# Editing a nanobody against a VOC domain-containing protein

The target was a VOC domain-containing protein: MTGFADHRRIATITLVVADYDEAIAWYVGKLGFVLCDDIELGDGKRWVTVTPAVGQGPRLLLAEALDDVQKSRVGDQTGGRVVLFLETDDFARDHATMLENGVEFHETPRHEPYGTVAVFADLYGNLWDLIEPKR

The starting nanobody, numbered sequentially like the target, was: QVQLVESGGGLVQAGGSLRLSCAASGYDIDLSSFGWFRQAPGKEREGVAAMTALKVLTLYADSVKGRFTISRDKGKNTVYLQMDSLKPEDTATYYCAAQRPTTKTRGRRHWGQGTQVTVSS

Co-folded model of the target and the binder:
Amino acid sequence: MTGFADHRRIATITLVVADYDEAIAWYVGKLGFVLCDDIELGDGKRWVTVTPAVGQGPRLLLAEALDDVQKSRVGDQTGGRVVLFLETDDFARDHATMLENGVEFHETPRHEPYGTVAVFADLYGNLWDLIEPKR
Amino acid sequence: QVQLVESGGGLVQAGGSLRLSCAASGYDIDLSSFGWFRQAPGKEREGVAAMTALKVLTLYADSVKGRFTISRDKGKNTVYLQMDSLKPEDTATYYCAAQRPTTKTRGRRHWGQGTQVTVSS
């Protein structure tokens, strides 16, 4: 028995972006993500979320940088470490599609004991892993 | 077929309350995002309250925060706006809007036809 409810989950992860629309275009157009929310309440701020699949896993909140501190983190959210891992059920399919779409991969695929993996960069240089876990 | 139908508008004295309803057909209200918007004569339509997809978060404009509450009833497939402590500046046509998840780079927002709220001083 834990001291926390077993039904908790990470629902939303924030990524600071330079512009809502360019980030939407990249994540939807290059990675095939689904646009879930795009809500504006009248002050120019938007609540924008994207996800690889509706109803599965967390959503990525695309948050437009407002001040110089936030702007300095665009593309550098984790200081050069991988920020997120994109799991796939078919690495070869998705890797080929992402290359065709112009996604920048920083290495050729690696075949590790835990799966097939390659690092790619988003439009700002934030690093992701594309990974097909070994079953 | 997708449809949003608002109801519950009317005339109310300042300080009073109203509850607006938005009956949604053709939507799964858990998967869509919903918003209430308002437009007074001669003004731009403005967002008032919103509920994100998958029920996670509610958002409010600063002008209504603490006075208005958005909620839903999944069993009736209906979204509500409870409006308390109403002020004359809340007078407007209120619209319900919904947006479904999309693989396009721009979402298409679907609108109801609106319900009039008039707050007298």

All structures and binding effects here were computed rather than measured.

## CDR3 and the CDR2 contact patch

The first variant was P101F + K104M. Nanobody P101 rested on target V54, while K104 only brushed V28 and L35. The pair was predicted to destabilize the complex severely. F101 reached target V34 and C36 as well as V54, and M104 stayed peripheral, so the contacts did not explain the loss.

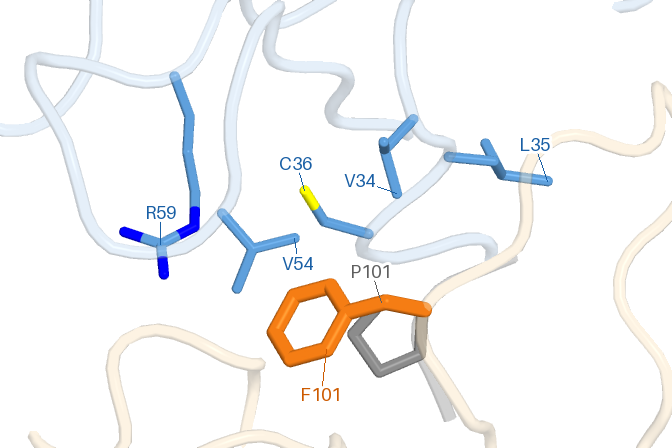
P101F near target V34, C36 and V54, with the old side chain gray, the new one orange and target residues blue. The close-ups each come from a single predicted structure, whose polar contacts are dashed; the text goes by what most predictions agree on, which may be fewer bonds.

T52F + L59I + Q99N + T103V changed two CDR2 residues lying against target I39 and W47, with T52 also touching D37, and two marginal CDR3 contacts. By the model, this variant was far less likely to bind. It had no reliable docked position, perhaps because phenylalanine crowded a space that suited threonine.

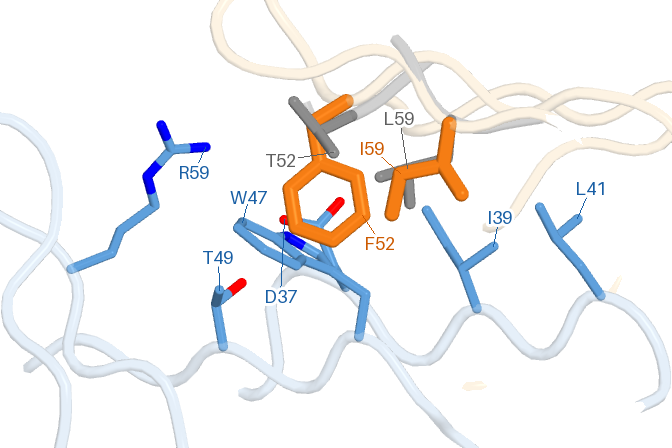
T52F + L59I overlaid on the earlier pose, near target D37, I39 and W47.

In S33I + A50L + L59R + R100G, the first three original residues all met target I39, and R100 grazed L35. The edits were expected to reduce affinity sharply. The model could not place the variant confidently. Extra bulk and charge around hydrophobic I39 may have been responsible.

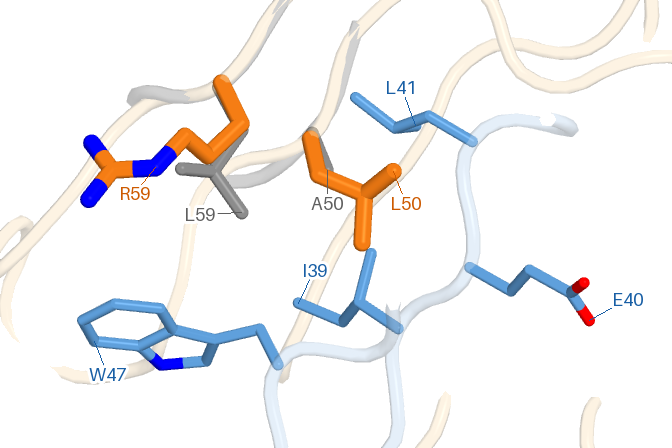
A50L + L59R overlaid on the earlier pose, near target I39 and W47.

## Across the CDR loops

Next came L31P + L54G + P101I + R109K. Nanobody L31 skimmed target V54, L54 leaned on R59, P101 sat on V54, and R109 hydrogen-bonded to the D38 backbone. The prediction was a much less stable complex. No dependable pose emerged, and moving prolines and adding glycine could have reshaped the loops.

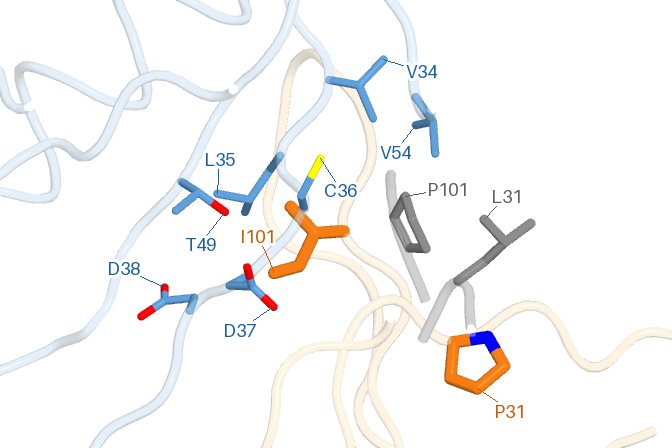
L31P + P101I overlaid on the earlier pose, near target V34, C36 and V54.

T102W + T103F altered neighbors in CDR3. T102 lay against target L35 and shared a backbone-to-backbone hydrogen bond with it, while T103 lightly touched V28 and V34. Expected affinity fell steeply. The binding geometry became uncertain, possibly because two large rings prevented the backbones from pairing.

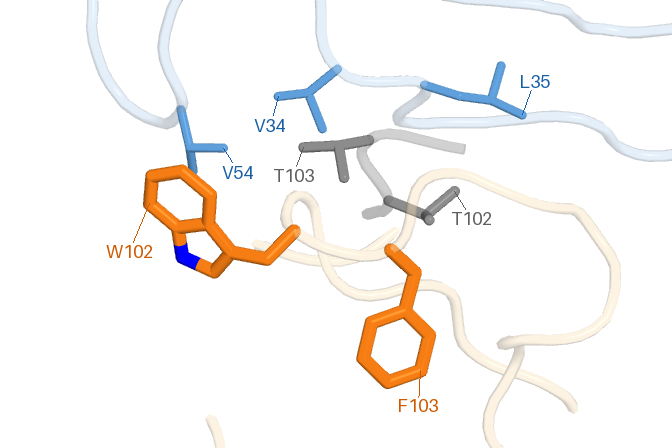
T102W + T103F beside target V34, L35 and V54.

L31Y + A53S + K104G + T105P spanned all three loops. The A53 backbone bonded to target D37, T105 contacted A25 and V28, and L31 and K104 were at the fringe. The model rated binding far less likely. Without a trustworthy pose the cause was unclear, although adjacent glycine and proline might have distorted CDR3.

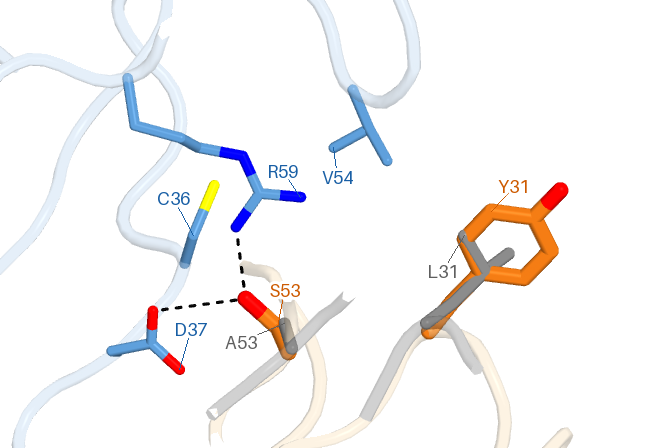
L31Y + A53S near target D37, V54 and R59.

L31N + L59Q + T103G + K104D replaced three glancing contacts along with nanobody L59, which covered target I39 and W47. This set was predicted to be strongly destabilizing. The variant found no convincing placement. Polar glutamine would plausibly cover that hydrophobic patch less well than leucine.

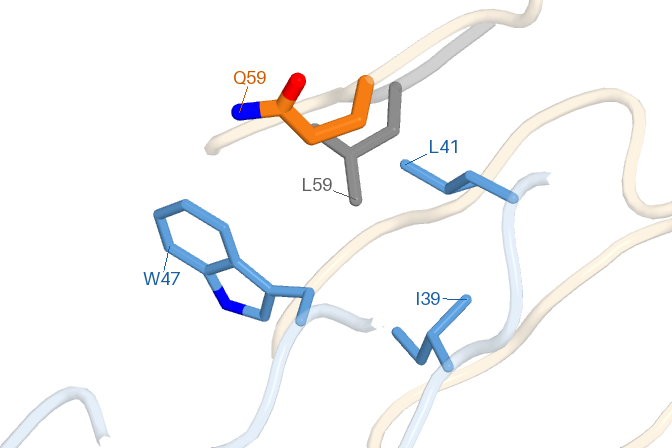
L59Q beside target I39, L41 and W47.

S33W + L54I + P101H + R106F edited residues that touched target I39, R59, V54 and, faintly, L35, respectively. A large drop in affinity was expected. The pose was again unresolved, and three new rings may have been too much to accommodate.

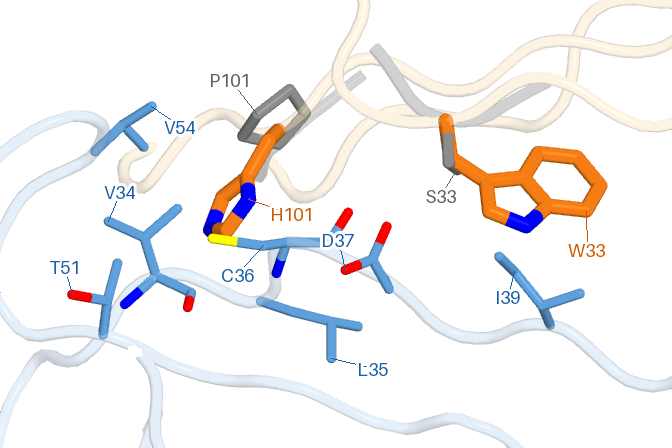
S33W + P101H overlaid on the earlier pose, near target C36, I39 and V54.

## Around target D37, D38 and R59

L54I + K104S + R108K + R109K was chemically milder. Nanobody L54 met target R59 and R109 bonded to the D38 backbone, while K104 made little contact and R108 nothing steady. By the model, the variant was much less likely to bind than the starting design, still the best design so far. I54 and K109 preserved the old interactions, and the nanobody even added contacts with target L41 and C36, leaving no obvious explanation.

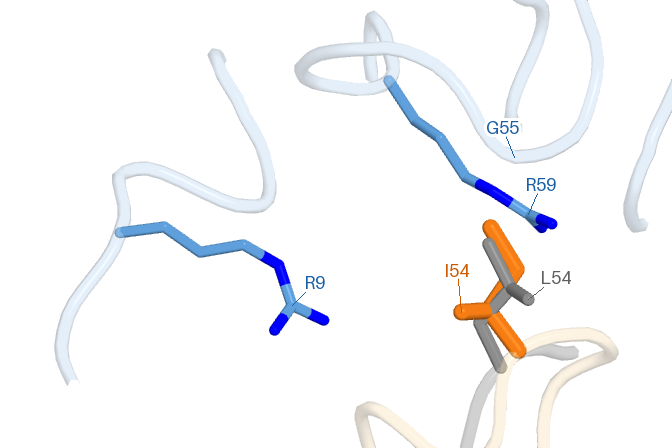
L54I near target R9, G55 and R59.

A53S + G107P changed an alanine that bonded to target D37 through its backbone and a glycine that barely reached L35. Together they were predicted to stabilize the complex, and this became the best design so far.

S53 kept the backbone bond and added hydrogen bonds to target D37 and R59, as a small hydroxyl group can between charged neighbors. P107 settled against target D38 and may have stiffened CDR3, while nanobody S33 lost its contact with I39. Either edit could have driven the gain. A53S had also appeared in an earlier losing variant, so its company evidently mattered.

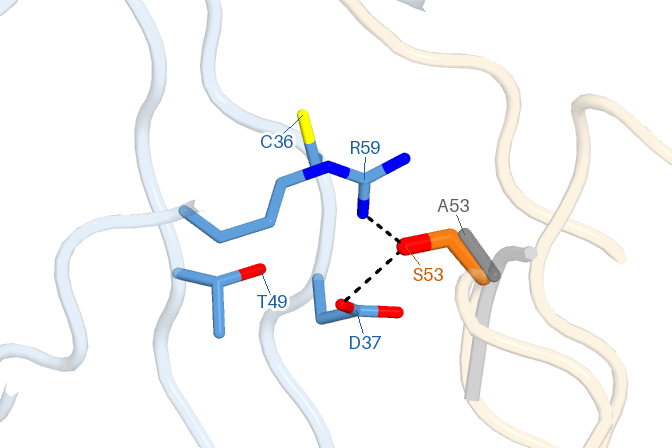
A53S near target C36, D37 and R59.

On that new background came T52W + T105M + P107H + R109F. T52 touched target I39 and W47, T105 touched A25 and V28, and both P107 and R109 engaged D38. These edits were expected to reduce affinity greatly. No pose could be trusted. Position 52 had again received a large ring, and phenylalanine could not supply arginine's side-chain hydrogen bond.

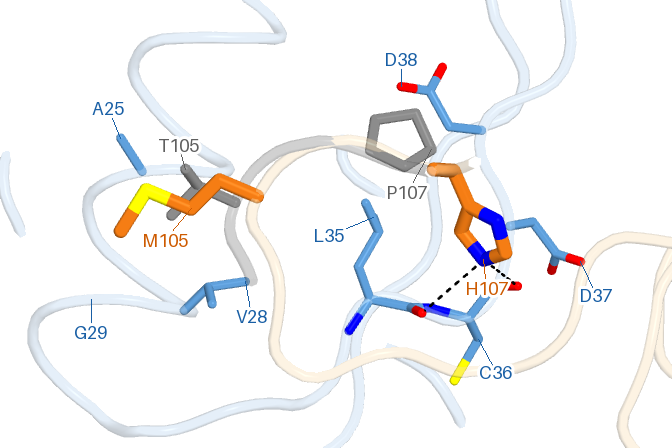
T105M + P107H near target A25, V28 and D38.

## The rim near target V34 and V54

I29L + L31Y + K55D + T103R involved lightly engaged positions. Nanobody I29 and K55 had no steady partners, L31 grazed target V54, and T103 grazed V28 and V34. The model judged this variant more likely to bind, and all four edits joined the best design so far.

Y31 lay across target V54 and G55. R103 rested on V34 and hydrogen-bonded to the G32 backbone, using both its long hydrocarbon stem and its polar tip. L29 and D55 still lacked steady contacts. The longer reach at 31 and 103 was the likeliest explanation, though neither was tested alone, and L31Y had earlier been part of a losing set.

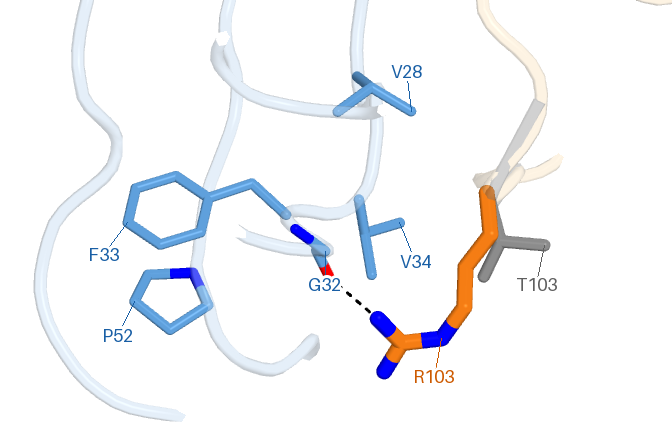
T103R near target V28, G32 and V34.

## Contacts along target L35 to D38

S53A + Q99R reverted the serine bonded to target D37 and R59 and replaced a glutamine that skimmed L35 through D38. Predicted stability went down relative to the best design so far. R99 bonded to the D38 backbone and nanobody D55 formed a salt bridge with target R59, but the serine's extra bonds vanished. So did nanobody packing against target G55, A11 and L35. Those losses may have outweighed the gains.

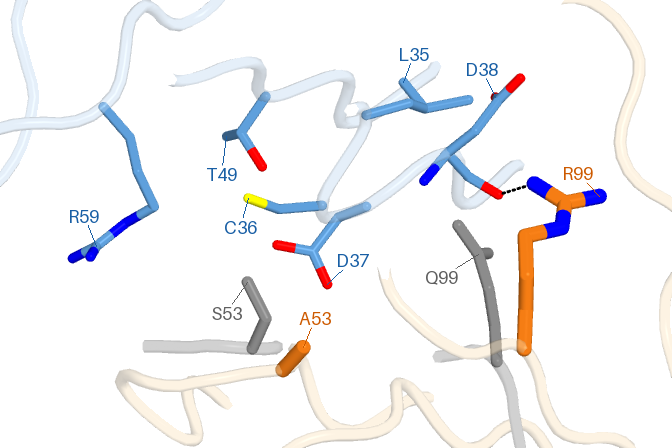
S53A + Q99R near target D37, D38 and R59.

T102N + P107R changed the threonine paired with target L35 and the proline resting on D38. Binding became far less likely, by the model. N102 kept the backbone bond but lost its packing on L35. R107 gained a salt bridge to D38, yet sat near the target's positively charged R46. Repulsion, lost packing or a looser loop could each have contributed.

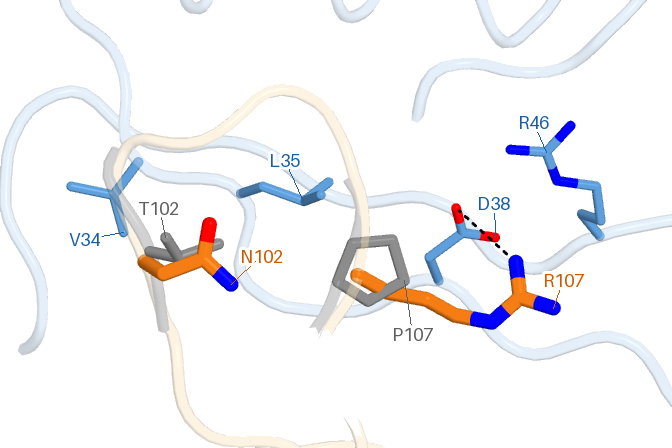
T102N + P107R near target L35, D38 and R46.

In K104S + T105P + R106K + R109K, the original T105 contacted target V28, R109 bonded to the D38 backbone, and the other two brushed L35. The combination was expected to reduce affinity. P105 only grazed the target helix, K109 lacked the hydrogen bond, and P107 shifted from D38 to L35. Although R103 gained a bond to the backbone of target P52, the loop's hold seemed weaker overall.

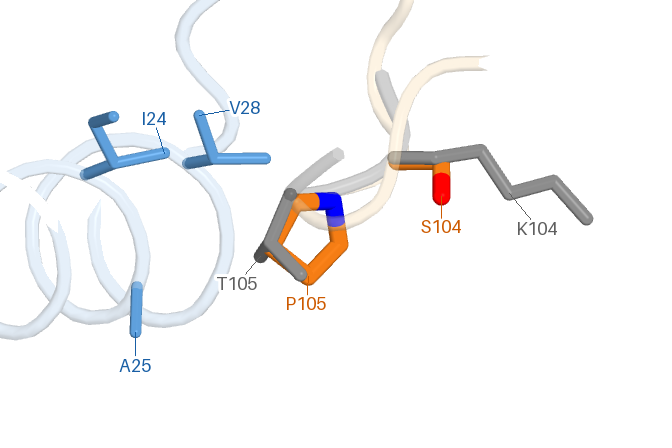
K104S + T105P beside target I24, A25 and V28.

## The whole interface

The best design overall carried I29L + L31Y + A53S + K55D + T103R + G107P. By the model, it was far more likely to bind than the start, and its interface was confidently predicted.

Its sequence was: QVQLVESGGGLVQAGGSLRLSCAASGYDLDYSSFGWFRQAPGKEREGVAAMTSLDVLTLYADSVKGRFTISRDKGKNTVYLQMDSLKPEDTATYYCAAQRPTRKTRPRRHWGQGTQVTVSS

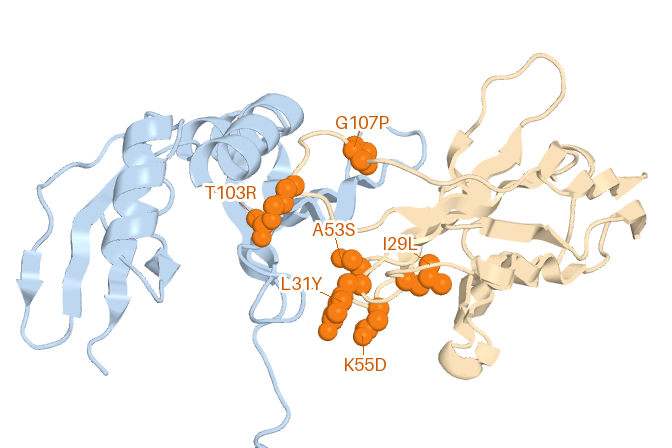
The final complex, with the target pale blue, the nanobody pale orange and changed side chains as orange spheres.

Since every variant combined edits, preferences at single positions remain inferences. In CDR2, the predictions favored compact A50 and T52 with hydrophobic L57 and L59 over target I39 and W47. Beside them, they favored a small hydroxyl at 53 for target D37 and R59, and leucine at 54 against A11 and R59.

In CDR3, they favored proline at 101 on target V54, threonine at 102 paired with L35, threonine at 105 on V28, and P107 and R109 at D38. Longer side chains suited the rim, with Y31 on target V54 and G55, and R103 reaching G32 and V34.

The predictions disfavored variants with large rings at nanobody positions 33, 52, 101 or 102, polar or charged residues at 59, or a positive charge at 107 near target R46. Even the conservative R109K appeared only in losing variants, and extra contacts alone did not ensure better predicted binding.